The binder, a nanobody, covered a patch where helices meet strands on a FeoA-like domain-containing ferrous iron transporter protein from Erysipelotrichaceae. The patch mixes hydrophobic side chains with a histidine, asparagines and accessible strand backbone. All structures and outcomes here are computed, and experiments could show something different.

Target: MPLTLADVGKAYTIVRITGKDEVRTHLRNLGFVENGIVSIVSSINGNLIVEVKDCRMAMNESLARRIMV

Starting nanobody: QVQLVESGGGSVQAGGSLRLSCAASGNTSRISTMGWFRQGPGKEREGVASILRFDGRTYYTDSVKGRFTISQDNAKNTIYLQMNSLKPEDTAMYFCAGSRMIILSADPREFYDYWGRGTQVTVSS

Predicted starting complex, target first:
């Protein structure tokens, strides 16, 4: 499922990153990789704070939909 | 403490160009994302452009893509906004902003920790 449908505060395993190669490469360089662990710290007006590898990042729903868990 | 000081605002005719600067000072080592916001008369403050300090990746709102360019000079702790092909609807107070988080889009103002006082940009038709 897209990360945008995931529960806040739960850890998920990344199955796949979707989208254009440039977007996929950017997310992979930030630590969003297959079999990596991601969680949602909070969600505000469709913007998510996510955590991967002990690093917190903010992203919109459009980008978060690319992360399949 | 972080201070953000904008400069380069002014008046210009439609089709003209302006370059905004924002100098960051103080404890800036914790800033991961910098960006520009604007607020027009009677409107909410909206994101314009942002840049990730560690790799220089940029994000833009759709209304400025192809016309505006954000850039950085990390040696000077400064970001710039080159504004080309200006339109009357670009008239606004422009604010520099900084965040301790990596922010992967131009617009969630809720995630910015530090704000400048703003610089006025006025575009006449």
């Amino acid at each position: 499922m897209p990360l945008t449908l995931a529960d806040v505060g739960k850890a998920y395993t990344i199955v796949r990153i979707t989208g254009k190669d440039e977007v996929r490469t950017h997310l992979r360089n930030l630590g969003f990789v297959e079999n990596g662990i991601v969680s949602i710290v909070s969600s505000i007006n469709g913007n998510l704070i996510v955590e991967v590898k002990d690093c917190r990042m903010a992203m919109n729903e459009s980008l978060a939909r690319r992360i399949m868990v | 403490q972080v201070q953000l000081v904008e400069s380069g605002g002014g008046s210009v005719q439609a089709g003209g160009s302006l370059r905004l600067s924002c100098a960051a000072s103080g404890n800036t080592s914790r800033i991961s994302t910098m960006g520009w916001f604007r607020q027009g008369p009677g409107k909410e403050r909206e994101g314009v452009a942002s840049i990730l300090r560690f790799d220089g990746r940029t994000y833009y709102t759709d209304s400025v893509k192809g016309r505006f360019t954000i850039s950085q000079d990390n040696a000077k702790n400064t970001i710039y906004l080159q504004m080309n092909s200006l339109k009357p609807e670009d008239t606004a107070m422009y604010f520099c902003a900084g965040s301790r988080m990596i922010i992967l889009s131009a617009d969630p103002r809720e995630f910015y920790d530090y704000w400048g006082r703003g610089t006025q940009v006025t575009v006449s038709s």

Residues are numbered sequentially along each chain, without an antibody numbering scheme. The nanobody's CDR2 loop faced the helix carrying target H26, while CDR3 lay along the strand carrying target A58. Each round made replacements in the parent, the best design up to that point.

## Round 1

Y59H changed a CDR2 tyrosine hydrogen-bonded to target H26. L104F changed a CDR3 leucine that nestled against target L30, M59 and L63 and made a backbone hydrogen bond to A58. The pair was computed to be unfavorable. The variant had no reliable placement; phenylalanine may have crowded the leucine's site, but either replacement could be responsible.

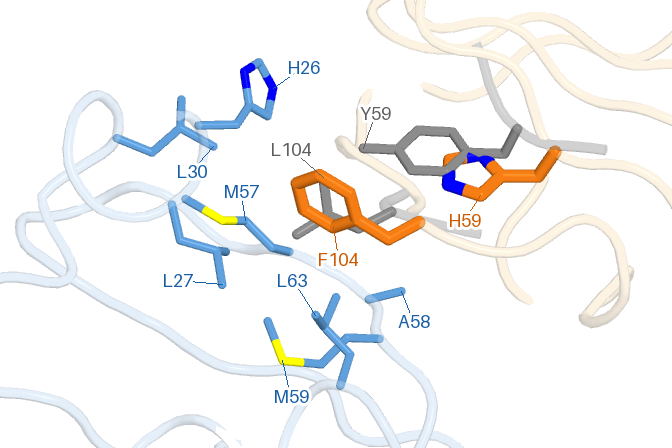
L104F and Y59H near target H26, L30, M59 and L63, with old side chains gray, new ones orange and target residues blue. Dashes in these pictures mark polar contacts in a single prediction; only those that persist from model to model count as bonds in the text.

## Round 2

I102M replaced a CDR3 isoleucine that touched target M57 and bonded to A58 backbone to backbone, while L104D put an acid in the leucine's place. The modelled interface deteriorated, and the binding geometry became uncertain. Burying a charge among hydrophobic side chains is costly, making aspartate the likelier cause.

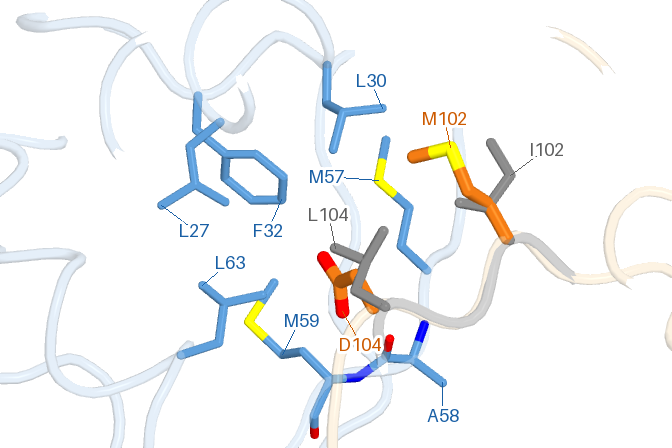
L104D and I102M, overlaid on the parent's pose, near target L30, M57, M59 and L63.

## Round 3

L104V alone shortened the side chain facing target L30, M59 and L63. This variant was expected to be a weaker binder. Its position was unresolved, but since valine is also hydrophobic, the result suggests that leucine's reach and shape mattered.

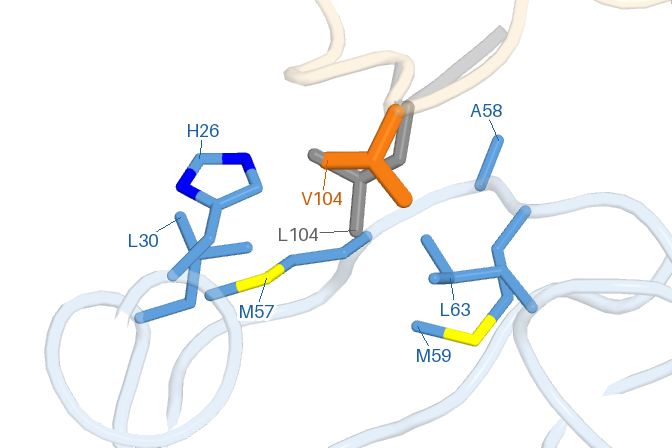
L104V beside target L30, M59 and L63.

## Round 4

Y59N removed the tyrosine bonded to target H26, and P108D replaced a CDR3 proline resting on target N47. Together they gave a predicted loss. No dependable complex emerged to show whether the shorter residue at 59 or the new charge at 108 mattered more.

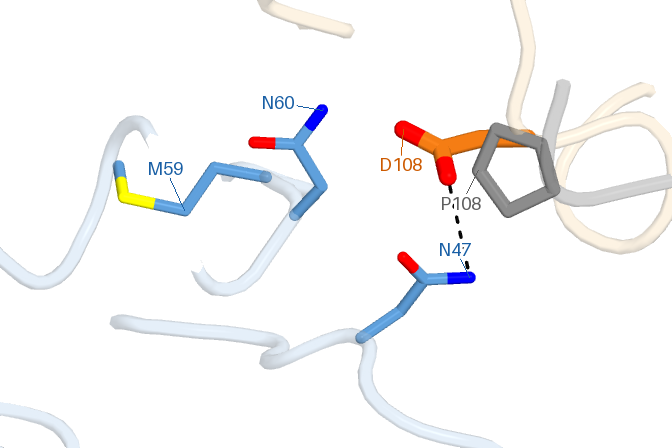
P108D near target N47, M59 and N60.

## Round 5

I103F enlarged a CDR3 isoleucine lying against target A58, and P108R replaced the proline by target N47. The combination was expected to hurt, and it could not be placed with confidence. Both newcomers are bulkier, so crowding is possible, though unconfirmed.

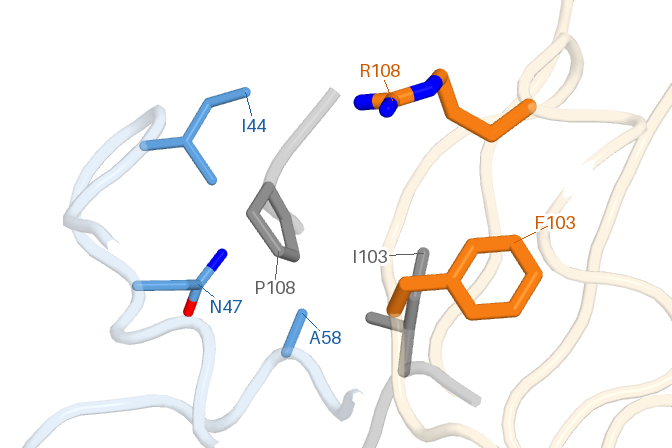
I103F and P108R near target I44, N47 and A58.

## Round 6

I102H put an imidazole where isoleucine had met target M57, alongside L104V at the hydrophobic site. The result was computed to be unfavorable, with an uncertain pose. L104V had already brought a predicted loss alone, so little can be concluded about histidine.

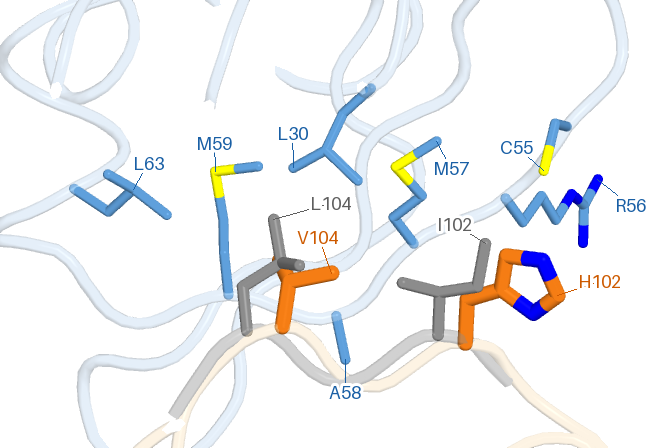
L104V and I102H near target L30, C55, M57 and M59.

## Round 7

S105N lengthened a CDR3 serine that grazed target N60. F111S removed a ring in the same loop that lay against target N47, I49 and A58. The modelled interface deteriorated. No trustworthy pose remained, plausibly because serine offers little hydrophobic cover, although the two replacements were not separated.

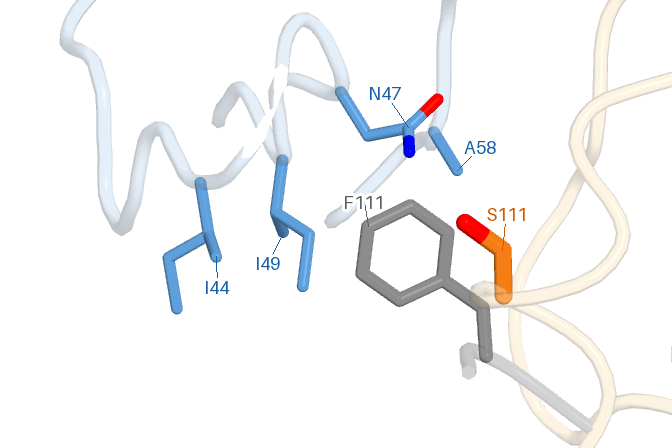
F111S near target I44, N47, I49 and A58.

## Round 8

F111K alone exchanged the ring over target N47, I49 and A58 for lysine. A weaker binder was expected. The new contacts could not be established, but a charged side chain probably suits the nonpolar I49 and A58 surface poorly.

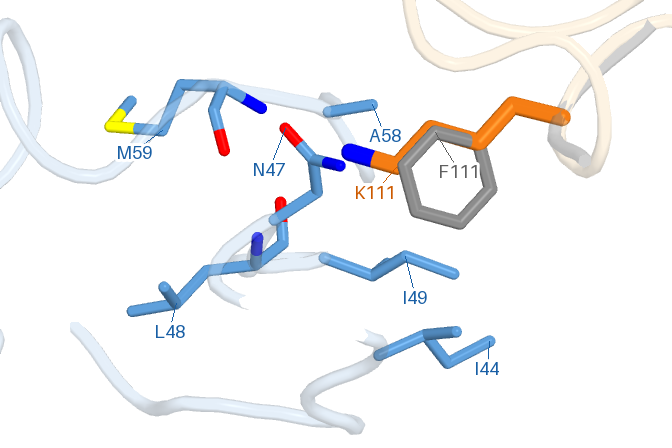
F111K, overlaid on the parent's pose, near target N47, I49 and A58.

## Round 9

I103Y and L104F placed aromatic rings at neighboring positions, which had touched target A58 and the L30, M59 and L63 cluster respectively. This was a predicted loss, without a settled binding mode. The rings may have kept CDR3 from lying close to the target strand.

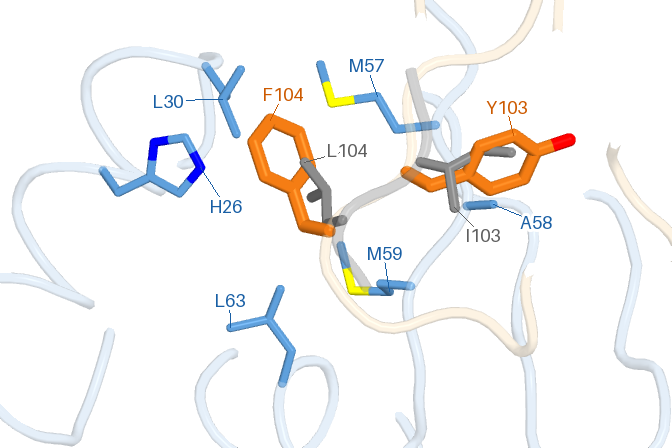
L104F and I103Y, overlaid on the parent's pose, near target L30, A58, M59 and L63.

## Round 10

Y59L removed the group hydrogen-bonded to target H26, and I102W set a large indole at the position beside target M57. The pair was expected to hurt. With the pose in doubt, the missing bond and the added bulk remain equally possible explanations.

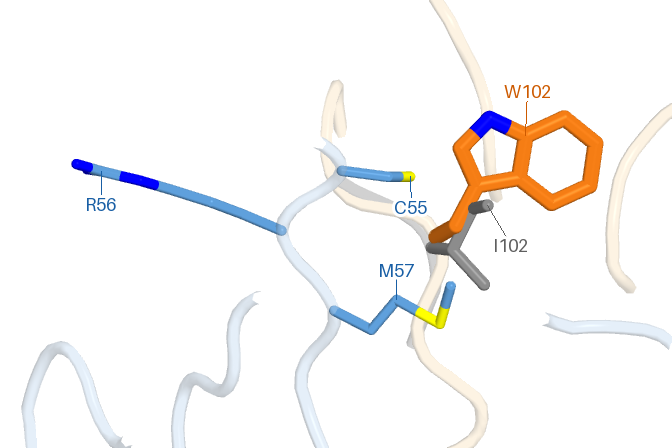
I102W, overlaid on the parent's pose, near target C55, R56 and M57.

## Round 11

D55F replaced a CDR2 aspartate that only brushed target H26, while I102K replaced the isoleucine against target M57. Predicted binding was essentially unchanged, and the parent was retained. F55 reached target L30, and K102 kept both the M57 contact and the backbone bond to A58. Lysine's hydrocarbon stem can apparently stand in for isoleucine here, unless a benefit from F55 masked a cost.

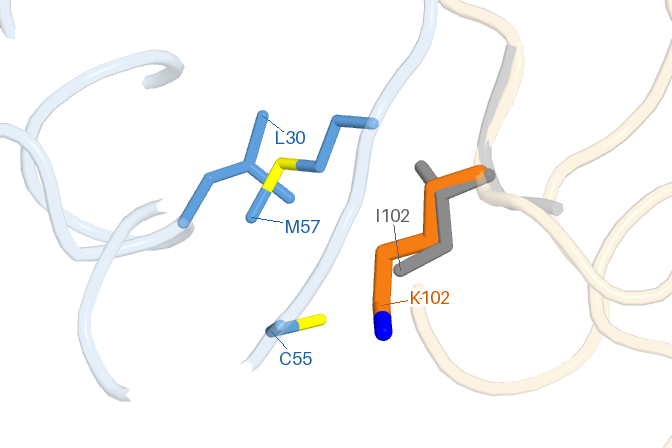
I102K near target L30, C55 and M57.

## Round 12

P108I alone replaced the proline touching target N47. The modelled interface improved, and this variant became the parent. I108 kept N47 and extended to target M59 and N60. Elsewhere, binder M101 gained contact with target M57, and binder E110 now hydrogen-bonded to target N47. A branched hydrophobic side chain probably filled space that proline had left open.

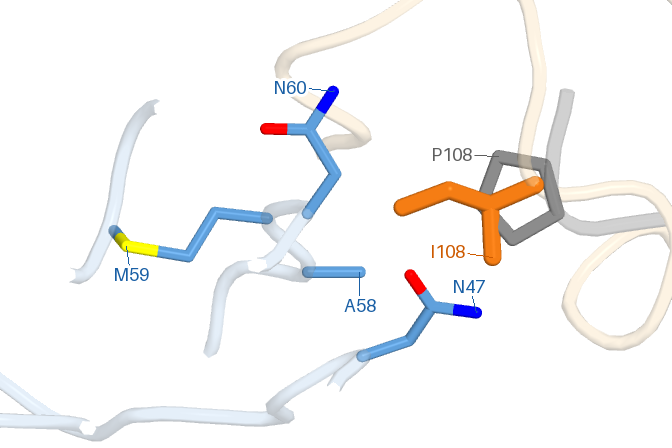
P108I beside target N47, A58, M59 and N60.

## Round 13

L104S put a small polar residue in place of the leucine, which in this parent touched target L30, M57, M59 and L63. The predicted loss was large, and no reliable pose survived. Serine presumably left the hydrophobic site unfilled, in line with the valine result.

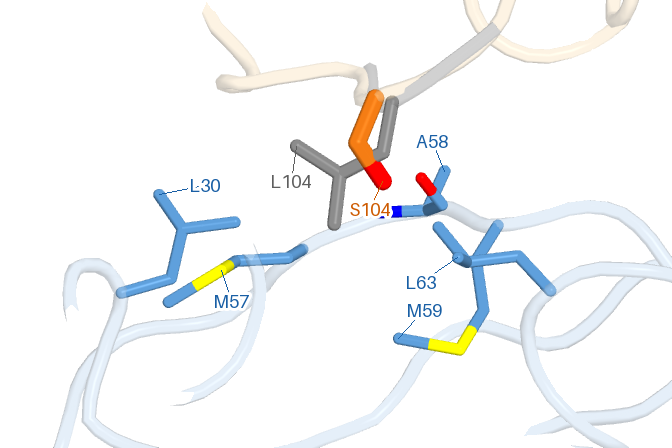
L104S, overlaid on the parent's pose, near target L30, M57, M59 and L63.

## Round 14

I103W enlarged the residue against target A58, and L104Y enlarged the one in the hydrophobic site. They were computed to be strongly unfavorable. The binder's placement was unclear; as in round 9, adjacent rings may have been too bulky.

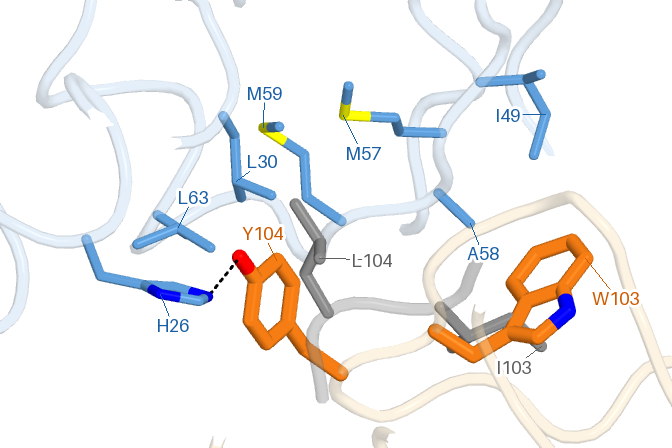
L104Y and I103W near target L30, I49, A58 and M59.

## Round 15

I103D alone swapped the isoleucine against target A58 for an acid. The variant was expected to be a much weaker binder and lacked a credible pose. Aspartate cannot supply the same nonpolar contact, and its low preference for strand conformations may have disturbed the flanking backbone bonds.

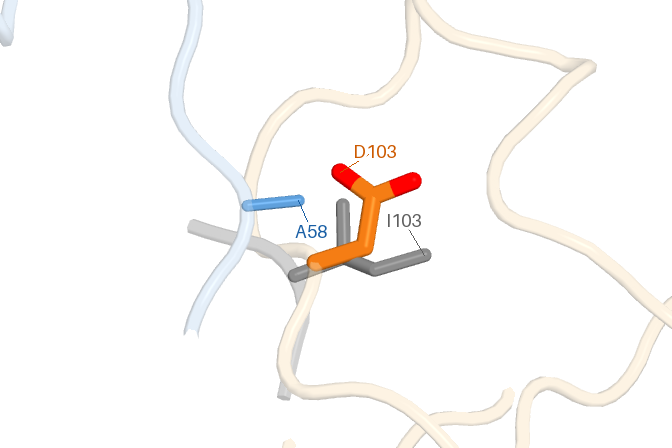
I103D, overlaid on the parent's pose, beside target A58.

## Round 16

L104Y replaced the leucine in the hydrophobic site, while E110T shortened the CDR3 glutamate bonded to target N47. The modelled interface deteriorated sharply, leaving the geometry undetermined. Tyrosine is the stronger suspect given the site's history, though threonine's share is unknown.

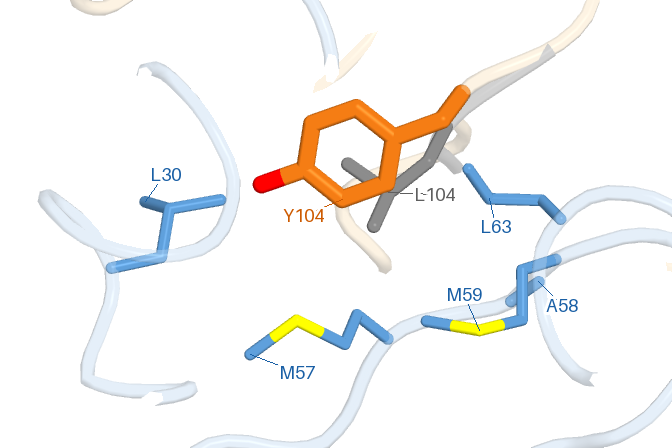
L104Y near target L30, M57, M59 and L63.

## Round 17

S105N altered the serine now resting on target N60, and I108Q replaced the isoleucine spanning target N47, M59 and N60. The pair was expected to hurt. Q108 touched and hydrogen-bonded to N47 but lost M59 and N60, while N105 merely skimmed A58, M59 and N60. The new bond apparently did not make up for looser packing.

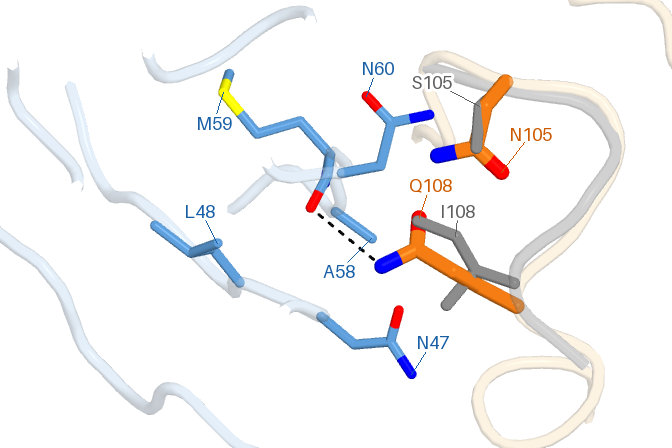
I108Q and S105N near target N47, A58, M59 and N60.

## Round 18

R57F replaced a CDR2 arginine lying against target H26, and E110L replaced the glutamate bonded to target N47. Together they gave a large predicted gain and were carried forward. F57 spread across target E22, V23 and H26, while L110 met target I44. Binder D55 gained a hydrogen bond to H26, and binder M101 lost its contact with target M57. Trading flexible, charged side chains for hydrophobic ones probably buried more nonpolar surface, but neither replacement can be credited alone.

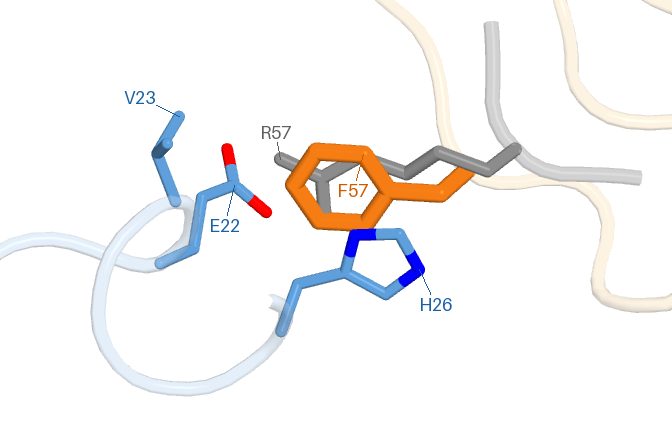
R57F against target E22, V23 and H26.

## Round 19

S105G removed the side chain against target N60, and F111V shrank the ring then touching target I44, I49 and A58. The pair was computed to be favorable and was kept. V111 touched only A58, and G105 lightly met N60 and L63. Binder Y59 reached target L63, binder M101 regained target M57, and binder L104 exchanged M57 for target F32. The contacts at the replaced positions do not explain the gain. Smaller residues may have let CDR3 settle differently, with valine preserving the hydrophobic character that serine and lysine lacked.

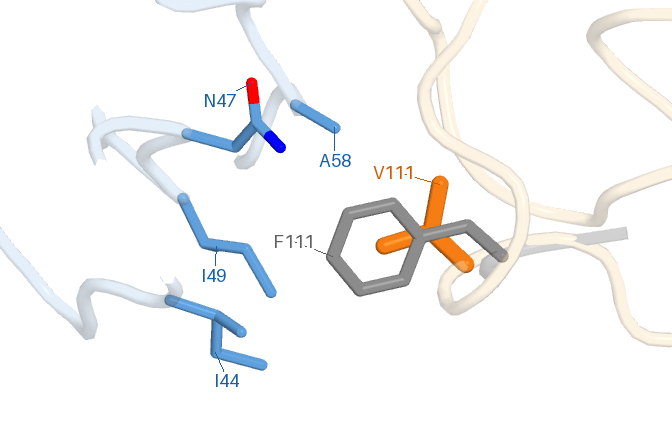
F111V near target I44, N47, I49 and A58.

## The resulting design

The best design came from round 19 and carried R57F, S105G, P108I, E110L and F111V. It was expected to be a much stronger binder than the start, and its interface was modelled with confidence.

Final nanobody: QVQLVESGGGSVQAGGSLRLSCAASGNTSRISTMGWFRQGPGKEREGVASILRFDGFTYYTDSVKGRFTISQDNAKNTIYLQMNSLKPEDTAMYFCAGSRMIILGADIRLVYDYWGRGTQVTVSS

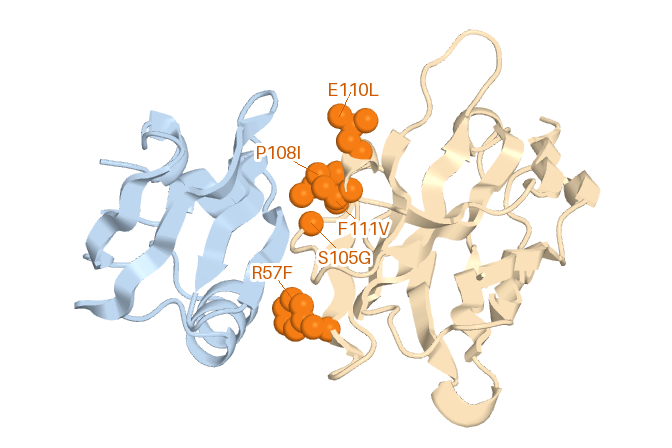
The whole final complex, with the target pale blue, the binder pale orange and side chains that differ from the start as orange spheres.

## What this target wants

The predictions favor a CDR3 that pairs with the target's backbone, through binder I102 and L104 to target A58 and, in the final model, L104 to N60. Leucine at 104 appears central, finally sitting against target L30, F32 and M59. Valine and serine there each gave predicted losses alone, as did every pair containing aspartate or an aromatic residue at that position.

Around this core, the models favor aliphatic side chains: isoleucine at 103 against target A58, isoleucine at 108 across target N47, M59 and N60, and methionine at 101 against target I49 and M57. Position 111 appears to need hydrophobic character more than size, while 102 accommodated lysine in one pairing. Leucine at 110 and glycine at 105 were favored, each only as part of a pair.

On the helical side, the preferred model has binder F57 over target E22, V23 and H26, binder F54 on target L30, and binder Y59 on target L63. Binder D55 and D107 add hydrogen bonds to target H26 and N60 respectively. The predictions argue against charge at 103, 104 or 111, rings at both 103 and 104, and giving up packing at 108 for a polar contact.